The target is a sigma-70 family RNA polymerase sigma factor from Comamonadaceae, possibly a single domain of it.

Target sequence: MARIDRIKKRLDNWALWKCRGDGGGLGFHTRNILAVDVWARGSYNGAMIPVFEQEAEETNQAVEWLKESRPQVFTTLQRIYLQDLGVNETARRYGVSKSTVCSHLEQADAAIDLWLQERTLEKERAQVKARAEAAALKRSFTT

Starting minibinder: QNSLSEEELYQFFFIQYLLQRLERFFRRHGWDEDYDDDDDDDPRRRRYRRLYRYLRYQRRKYIKKMNQ

In silico complex, binder last:
Amino acid sequence: MARIDRIKKRLDNWALWKCRGDGGGLGFHTRNILAVDVWARGSYNGAMIPVFEQEAEETNQAVEWLKESRPQVFTTLQRIYLQDLGVNETARRYGVSKSTVCSHLEQADAAIDLWLQERTLEKERAQVKARAEAAALKRSFTT
Amino acid sequence: QNSLSEEELYQFFFIQYLLQRLERFFRRHGWDEDYDDDDDDDPRRRRYRRLYRYLRYQRRKYIKKMNQ
């Protein structure tokens, strides 16, 4: 299975952010997504793993778009990242083939990466427009 | 302003400490830290590897911010 490493890392950050309930998602504080909750509770009582909230919010927008456009792929993403399952465990528990789970993850990676690229281009176009408007305003003061 | 805030420094050192603990734990169990966790059937090992990957990603983000 060929995953996009950038997107895997974004999804880990997103899943932890979702688990805290900070992003207006489902707020799965009782879910053990990563072993850190168990391990840190035994060692650090009350210590929280940091998240990059703005990045998580961007990733969440892409995942919400994916929910509407490819709902079966989105469902697999929830199972792997929010229910903290592996590929084989997801296949066994929900009666889907391992190859289907892998295909869904590859599709999710590609779709999220494409969405983030398009968002970057939109931001760049907005910046260019804002600079042009600022320059035009500055020229209007020449009298 | 290109440096980390007090809260960010606390978070960075906390991440460093957790990474050191995980590395010791992996050595004790003979687990490869860089193994891809998606196929791992052992839920405990999968969770620790996911955590390790995540903490390294977080540390990299702080290091990039310090170097700006």

All structures and binding effects described here are computed predictions, not experimental measurements.

## Trial 1

In the binder's first helix, Phe14 touches target Tyr44, Ala47 and Ile49, and Leu18 touches target Trp39 and Tyr44. Binder loop residue Asp38 forms salt bridges with target Arg3 and Lys8. Gln58, in the second helix, hydrogen-bonds to target Asn13 and the Pro50 backbone. What does p.Phe14Tyr/p.Leu18His/p.Asp38Glu/p.Gln58Met do?

Result: Predicted affinity rises sharply, and this becomes the best design so far, the base for further trials until another beats it. Tyr14 adds target Met48 and Pro50, His18 keeps only Trp39, and Glu38 preserves the salt bridges. Met58 trades hydrogen bonds for nonpolar contact along target Pro50, Val51 and Phe52. That packing may help, but no mutation can be credited alone.

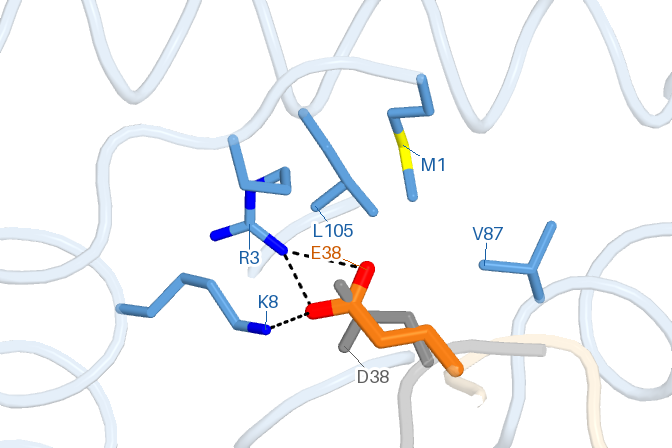
Binder p.Asp38Glu, old side chain gray and new orange, with target Met1, Arg3, Lys8 and Val87 in blue. Dashes in these pictures mark polar contacts in a single prediction; the text follows the consensus of the predictions, so the two can differ.

## Trial 2

Binder Arg60, in the second helix, sits near the equally positive target Lys9. How does p.Arg60Gln fare?

Result: Predicted affinity increases, and the mutation is kept. Gln60 makes no lasting target contact, so the gain probably comes from removing repulsion.

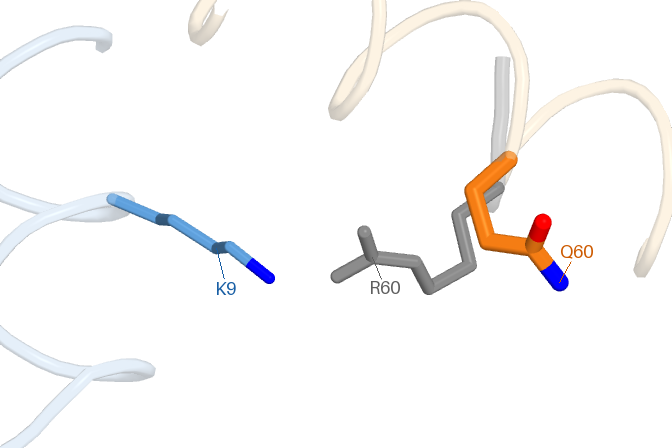
Binder p.Arg60Gln beside target Lys9.

## Trial 3

Binder Lys61 rests against target Phe52 and forms a salt bridge with Glu55. What follows from p.Lys61Ile?

Result: Predicted affinity falls steeply, so Lys61 stays. Isoleucine still touches Phe52 but cannot pair with Glu55, a likely cost in this pose.

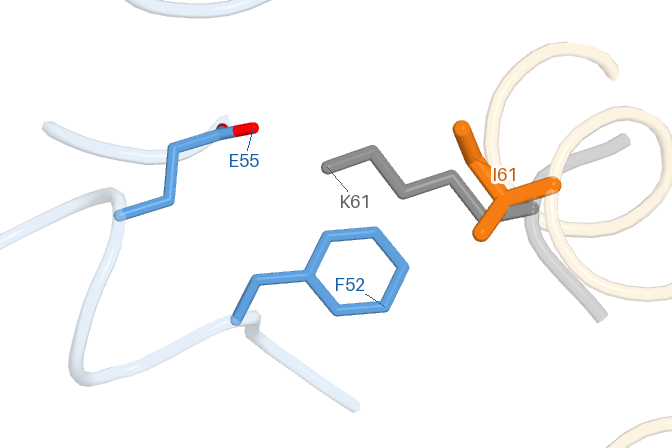
Binder p.Lys61Ile with target Phe52 and Glu55.

## Trial 4

Binder Tyr54, in the second helix, touches target Asp12, Asn13, Leu16 and Ile49, and hydrogen-bonds to Asn13 and the Pro50 backbone. How does the site respond to p.Tyr54Trp?

Result: The variant comes out far behind in the prediction and is dropped. It cannot be placed reliably on the target, perhaps because the larger ring does not fit.

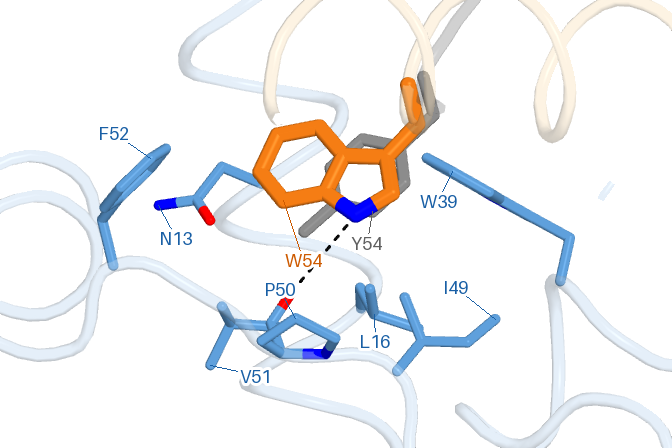
Binder p.Tyr54Trp among target Asn13, Leu16, Ile49 and Pro50.

## Trial 5

Binder Tyr54 is therefore still against target Asn13 and Leu16. What about p.Tyr54Asn?

Result: This mutation is predicted to stabilize the complex and is carried forward. Asn54 keeps the Asn13 hydrogen bond and the Leu16 contact, while the binder shifts and its Arg50 comes against target Asp12. Taken with tryptophan, this suggests that a compact polar side chain lets the helix settle better.

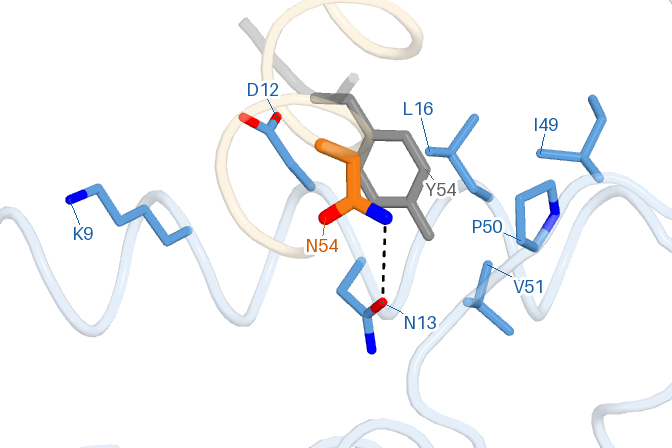
Binder p.Tyr54Asn with target Asp12, Asn13 and Leu16.

## Trial 6

Binder Ile15 touches target Pro50, and binder Tyr17 touches target Tyr44. Early in the second helix, Pro43 grazes target Asp84, while Arg46 hydrogen-bonds to the backbone of target Asp84 and Leu85. What comes of p.Ile15Asp/p.Tyr17Glu/p.Pro43Phe/p.Arg46His?

Result: Predicted affinity decreases greatly, and all four are discarded. The pose shifts, both new acids lose touch with the target, Phe43 only skims it, and His46 meets Asp84 without the hydrogen bonds. Any of these changes could contribute.

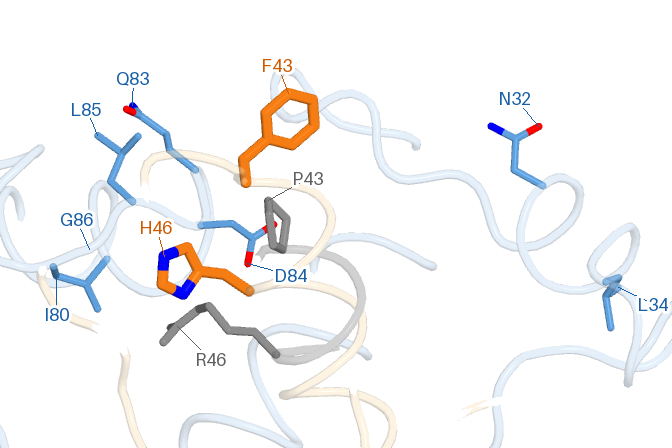
Binder p.Pro43Phe/p.Arg46His near target Gln83, Asp84 and Leu85.

## Trial 7

In the second helix, binder Tyr48 brushes target Val38, and binder Tyr62 leans on target Phe52. Which way does p.Tyr48Phe/p.Tyr62His move the prediction?

Result: The pair comes out behind and is not kept. Phe48 finds target Ile33 and Leu34, but His62 leaves Phe52. The lost aromatic contact may matter, though this trial cannot separate the mutations.

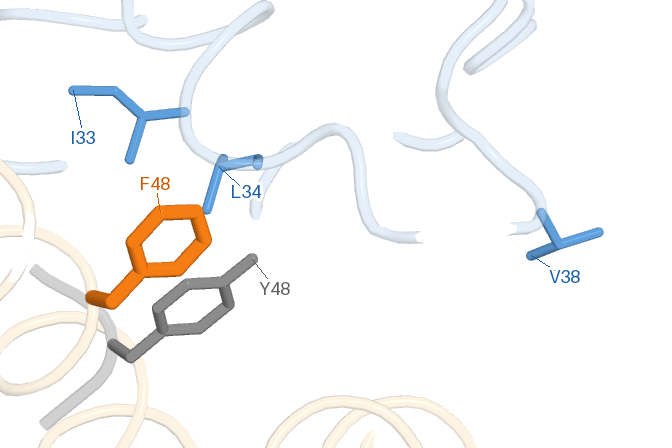
Binder p.Tyr48Phe with target Ile33, Leu34 and Val38.

## Trial 8

Binder Asp34 lies in the loop, without a consistent partner on the target. Does p.Asp34Glu matter?

Result: Predicted affinity is essentially unchanged, and Asp34 remains. Glutamate carries the same charge and likewise finds no partner.

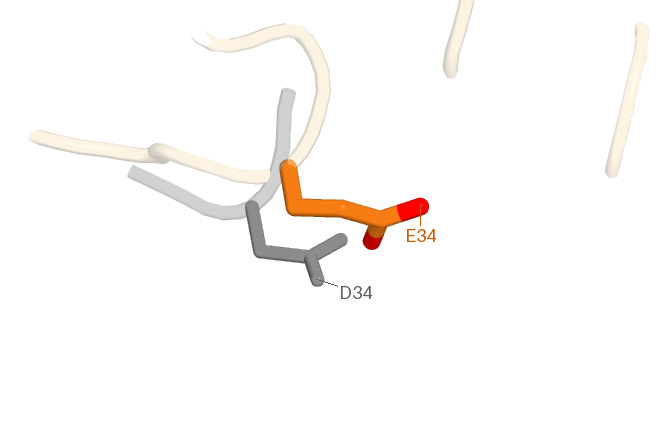
Binder p.Asp34Glu, with no target residue near enough to draw.

## Trial 9

Binder Arg21 and Arg44 only skim target Tyr44 and Arg41, respectively. Binder Arg47 forms a salt bridge with target Asp84, and Arg53 with target Asp12. What is the effect of p.Arg21His/p.Arg44Asn/p.Arg47Leu/p.Arg53Glu?

Result: The set is predicted to destabilize the complex and is left behind. His21 reaches target Trp39, but Leu47 hardly meets the target, and Asn44 and Glu53 have no stable contact. The lost salt bridges are plausible causes, though neither is tested alone.

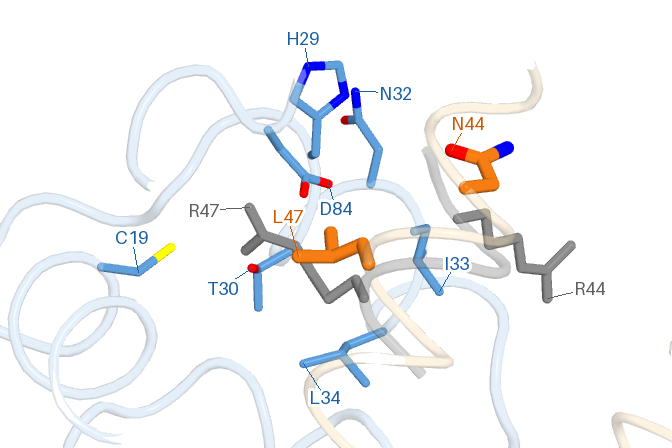
Binder p.Arg44Asn/p.Arg47Leu near target Ile33 and Asp84.

## Trial 10

Binder Tyr14 now lies against target Pro50. What happens with p.Tyr14Val?

Result: Predicted affinity holds about level, and Tyr14 is retained. Valine only grazes Pro50, suggesting that the ring contributes little in this pose.

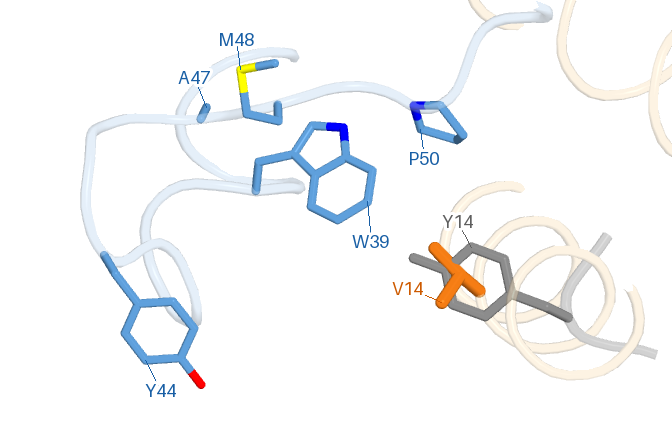
Binder p.Tyr14Val near target Met48 and Pro50.

## Trial 11

Along the second helix, binder Arg47 and Arg53 pair with target Asp84 and Asp12, and Leu55 touches target Pro50. Binder Tyr57 contacts target Lys9 and Phe52 and hydrogen-bonds to Glu55. How does p.Arg47Pro/p.Arg53Asp/p.Leu55Lys/p.Tyr57His fare?

Result: Predicted affinity falls heavily, no dependable binding arrangement emerges, and the set is dropped. Proline may disrupt the helix and Asp53 may repel target Asp12, but individual effects are unknown.

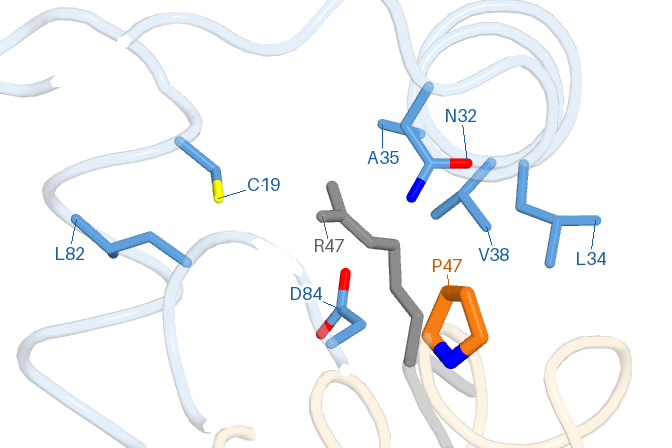
Binder p.Arg47Pro, laid onto the earlier design's pose, near target Cys19, Leu34 and Asp84.

## Trial 12

Binder Tyr48 still makes only glancing contact with target Val38. What does p.Tyr48Phe do alone?

Result: The prediction is about even, so Tyr48 stays. Phe48 here touches target Asp37 and Trp39, and the hydroxyl seems dispensable. This points to p.Tyr62His as the likelier source of the loss in trial 7.

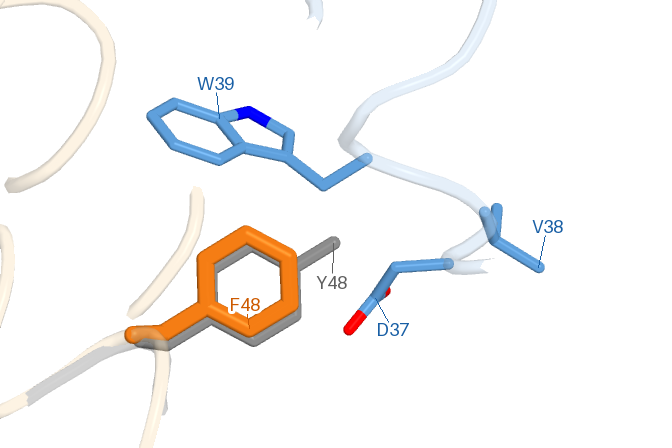
Binder p.Tyr48Phe with target Asp37, Val38 and Trp39.

## Trial 13

Binder loop residue Asp40 brushes target Gly86, while binder Tyr57 touches target Lys9 and Phe52 and hydrogen-bonds to Glu55. Where does p.Asp40Ser/p.Tyr57Leu land?

Result: It comes out behind in the prediction and is set aside. Ser40 still brushes Gly86. Leu57 keeps Lys9 and Phe52 but offers Glu55 no polar partner, which may explain the loss, although Ser40 could share in it.

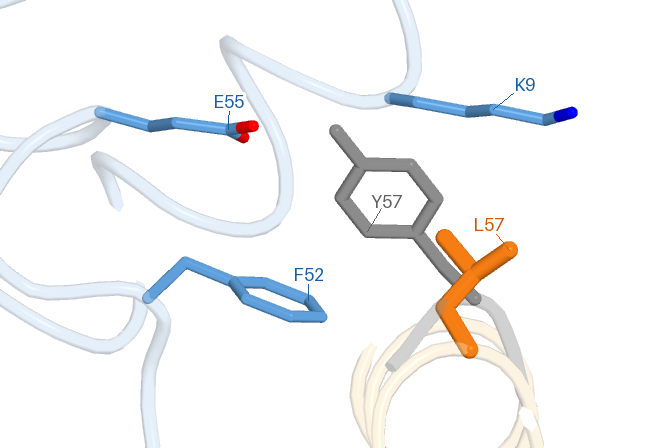
Binder p.Tyr57Leu with target Lys9, Phe52 and Glu55.

## Trial 14

Binder Arg46 hydrogen-bonds to the backbone of target Asp84 and Leu85, and binder Tyr62 touches target Phe52. What follows from p.Arg46Gly/p.Tyr62Ala?

Result: Predicted affinity decreases, and neither is kept. The binder shifts, Gly46 scarcely reaches Asp84, and Ala62 loses Phe52. Either missing side chain could be responsible, and glycine may also loosen the helix.

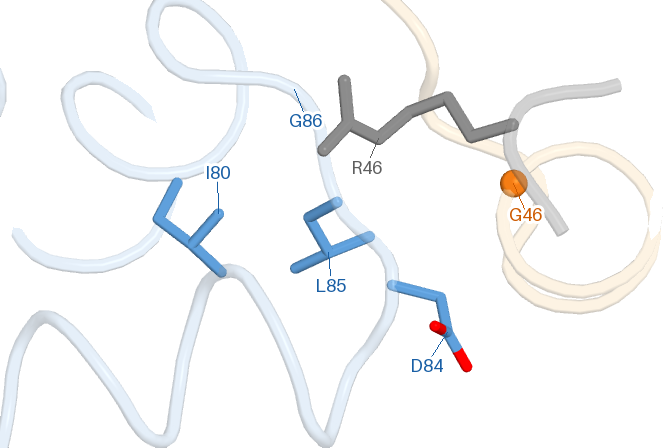
Binder p.Arg46Gly beside target Asp84, Leu85 and Gly86.

## Trial 15

Binder Arg50 forms salt bridges with target Asp12 and Asp84 and hydrogen-bonds to the backbone of Ile80 and Tyr81. Binder Tyr48 grazes target Val38. What does p.Tyr48Phe/p.Arg50Asp do?

Result: The pair is predicted to destabilize the complex severely, leaves the binder's placement uncertain, and is discarded. Since p.Tyr48Phe alone is neutral, Asp50 is the likely cause, putting negative charge between target carboxylates.

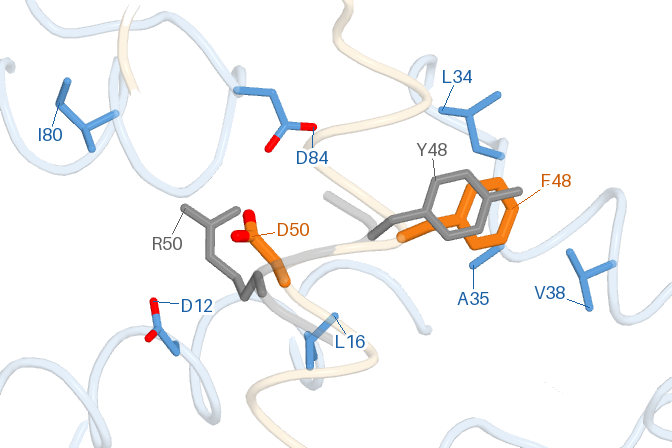
Binder p.Tyr48Phe/p.Arg50Asp with target Asp12, Val38, Ile80 and Asp84.

## Trial 16

Binder Arg46 lies along target Leu85 and Gly86, hydrogen-bonding to the backbone of Asp84 and Leu85. How does p.Arg46Glu compare?

Result: Predicted affinity falls, so Arg46 remains. Glu46 touches Asp84 but cannot donate hydrogen bonds, and binder Glu38 loses its hold on target Met1, Arg3 and Val87. As with histidine and glycine, the backbone bonds vanish, suggesting that this loop favors a long hydrogen-bond donor.

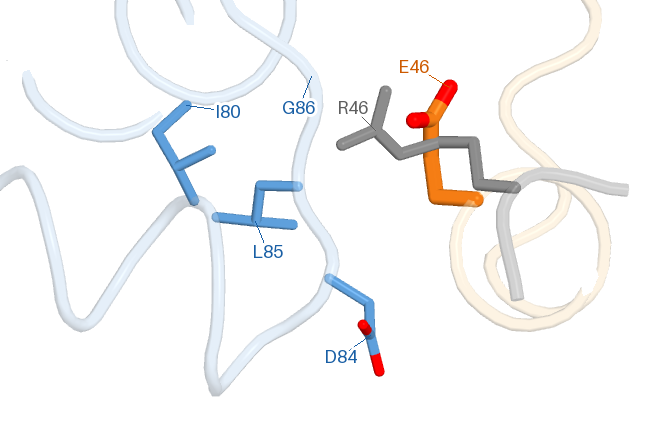
Binder p.Arg46Glu beside target Asp84, Leu85 and Gly86.

## Trial 17

Binder loop residue Asp42 has no regular target contact, while binder Met58 covers target Pro50, Val51 and Phe52. What is the effect of p.Asp42Tyr/p.Met58Phe?

Result: The variant comes out behind in the prediction and is not adopted. Tyr42 finds no partner, and Phe58 touches the same residues as methionine. Binder Tyr57 loses its packing against target Glu55, but the contacts give no clear explanation.

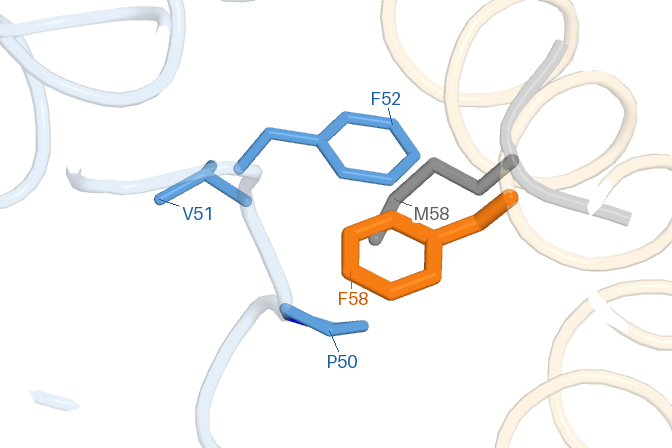
Binder p.Met58Phe against target Pro50, Val51 and Phe52.

## Trial 18

Binder Arg50 links target Asp12 and Asp84 and the backbone of Ile80 and Tyr81. Binder Lys61, in the current pose, touches only target Phe52. What comes of p.Arg50His/p.Lys61Met?

Result: Predicted affinity decreases, and the pair is dropped. Met61 keeps Phe52. His50 hydrogen-bonds to Asp12 and touches target Leu16, but no longer reaches Ile80, Tyr81 or Asp84. Its shorter, largely uncharged side chain is the likelier cause, though it is not tested alone.

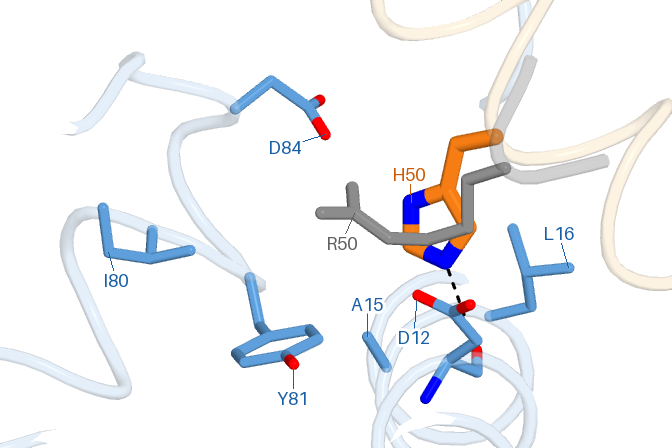
Binder p.Arg50His among target Asp12, Leu16, Ile80, Tyr81 and Asp84.

## Trial 19

Binder loop residue Glu33 has no lasting target contact. Binder Tyr57 touches target Lys9 and Phe52 and hydrogen-bonds to Glu55. Which way does p.Glu33Pro/p.Tyr57Arg go?

Result: Predicted affinity rises, and both are kept. Arg57 preserves the Lys9 and Phe52 contacts, forms a salt bridge with Glu55 and hydrogen-bonds to the Lys9 backbone. Binder Asp41 also gains a salt bridge with target Arg92. The Glu55 pairing is a plausible reason, although Pro33, still without a partner, might help by stiffening the loop.

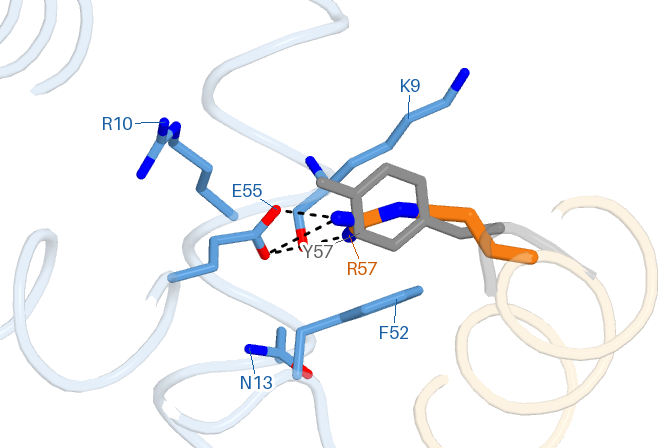
Binder p.Tyr57Arg with target Lys9, Phe52 and Glu55.

## What this target wants

The best design overall carries p.Phe14Tyr/p.Leu18His/p.Glu33Pro/p.Asp38Glu/p.Tyr54Asn/p.Tyr57Arg/p.Gln58Met/p.Arg60Gln. It comes out far ahead of the start in the prediction, with a confidently modelled interface.

Final sequence: QNSLSEEELYQFFYIQYHLQRLERFFRRHGWDPDYDDEDDDDPRRRRYRRLYRNLRRMRQKYIKKMNQ

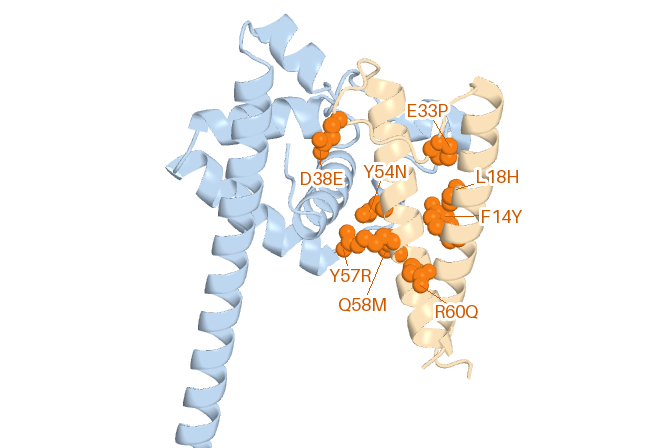
The final complex, target pale blue and binder pale orange, with side chains that differ from the start as orange spheres.

The predictions favor a second helix that presents arginines to the target's acids and exposed backbone. Binder Arg50 spans target Asp12 and Asp84, and Arg46 bonds to the backbone of Asp84 and Leu85. Binder Arg47, Arg53 and Arg57 pair with target Asp84, Asp12 and Glu55, respectively. Of these positions, only 46 is tested alone.

They also favor a small polar residue at binder 54, facing target Asn13, a neutral residue at 60, and lysine over isoleucine at 61. The best design lays nonpolar Ile15, Leu55 and Met58 against target Pro50, while its acidic loop residues Glu38 and Asp41 meet target Arg3, Lys8 and Arg92. Binder positions 14, 34 and 48 tolerate the replacements tried singly.

The predictions argue against acids at binder 46, 50 and probably 53, bulk at 54, positive charge at 60 beside target Lys9, and leaving target Glu55 without a polar partner.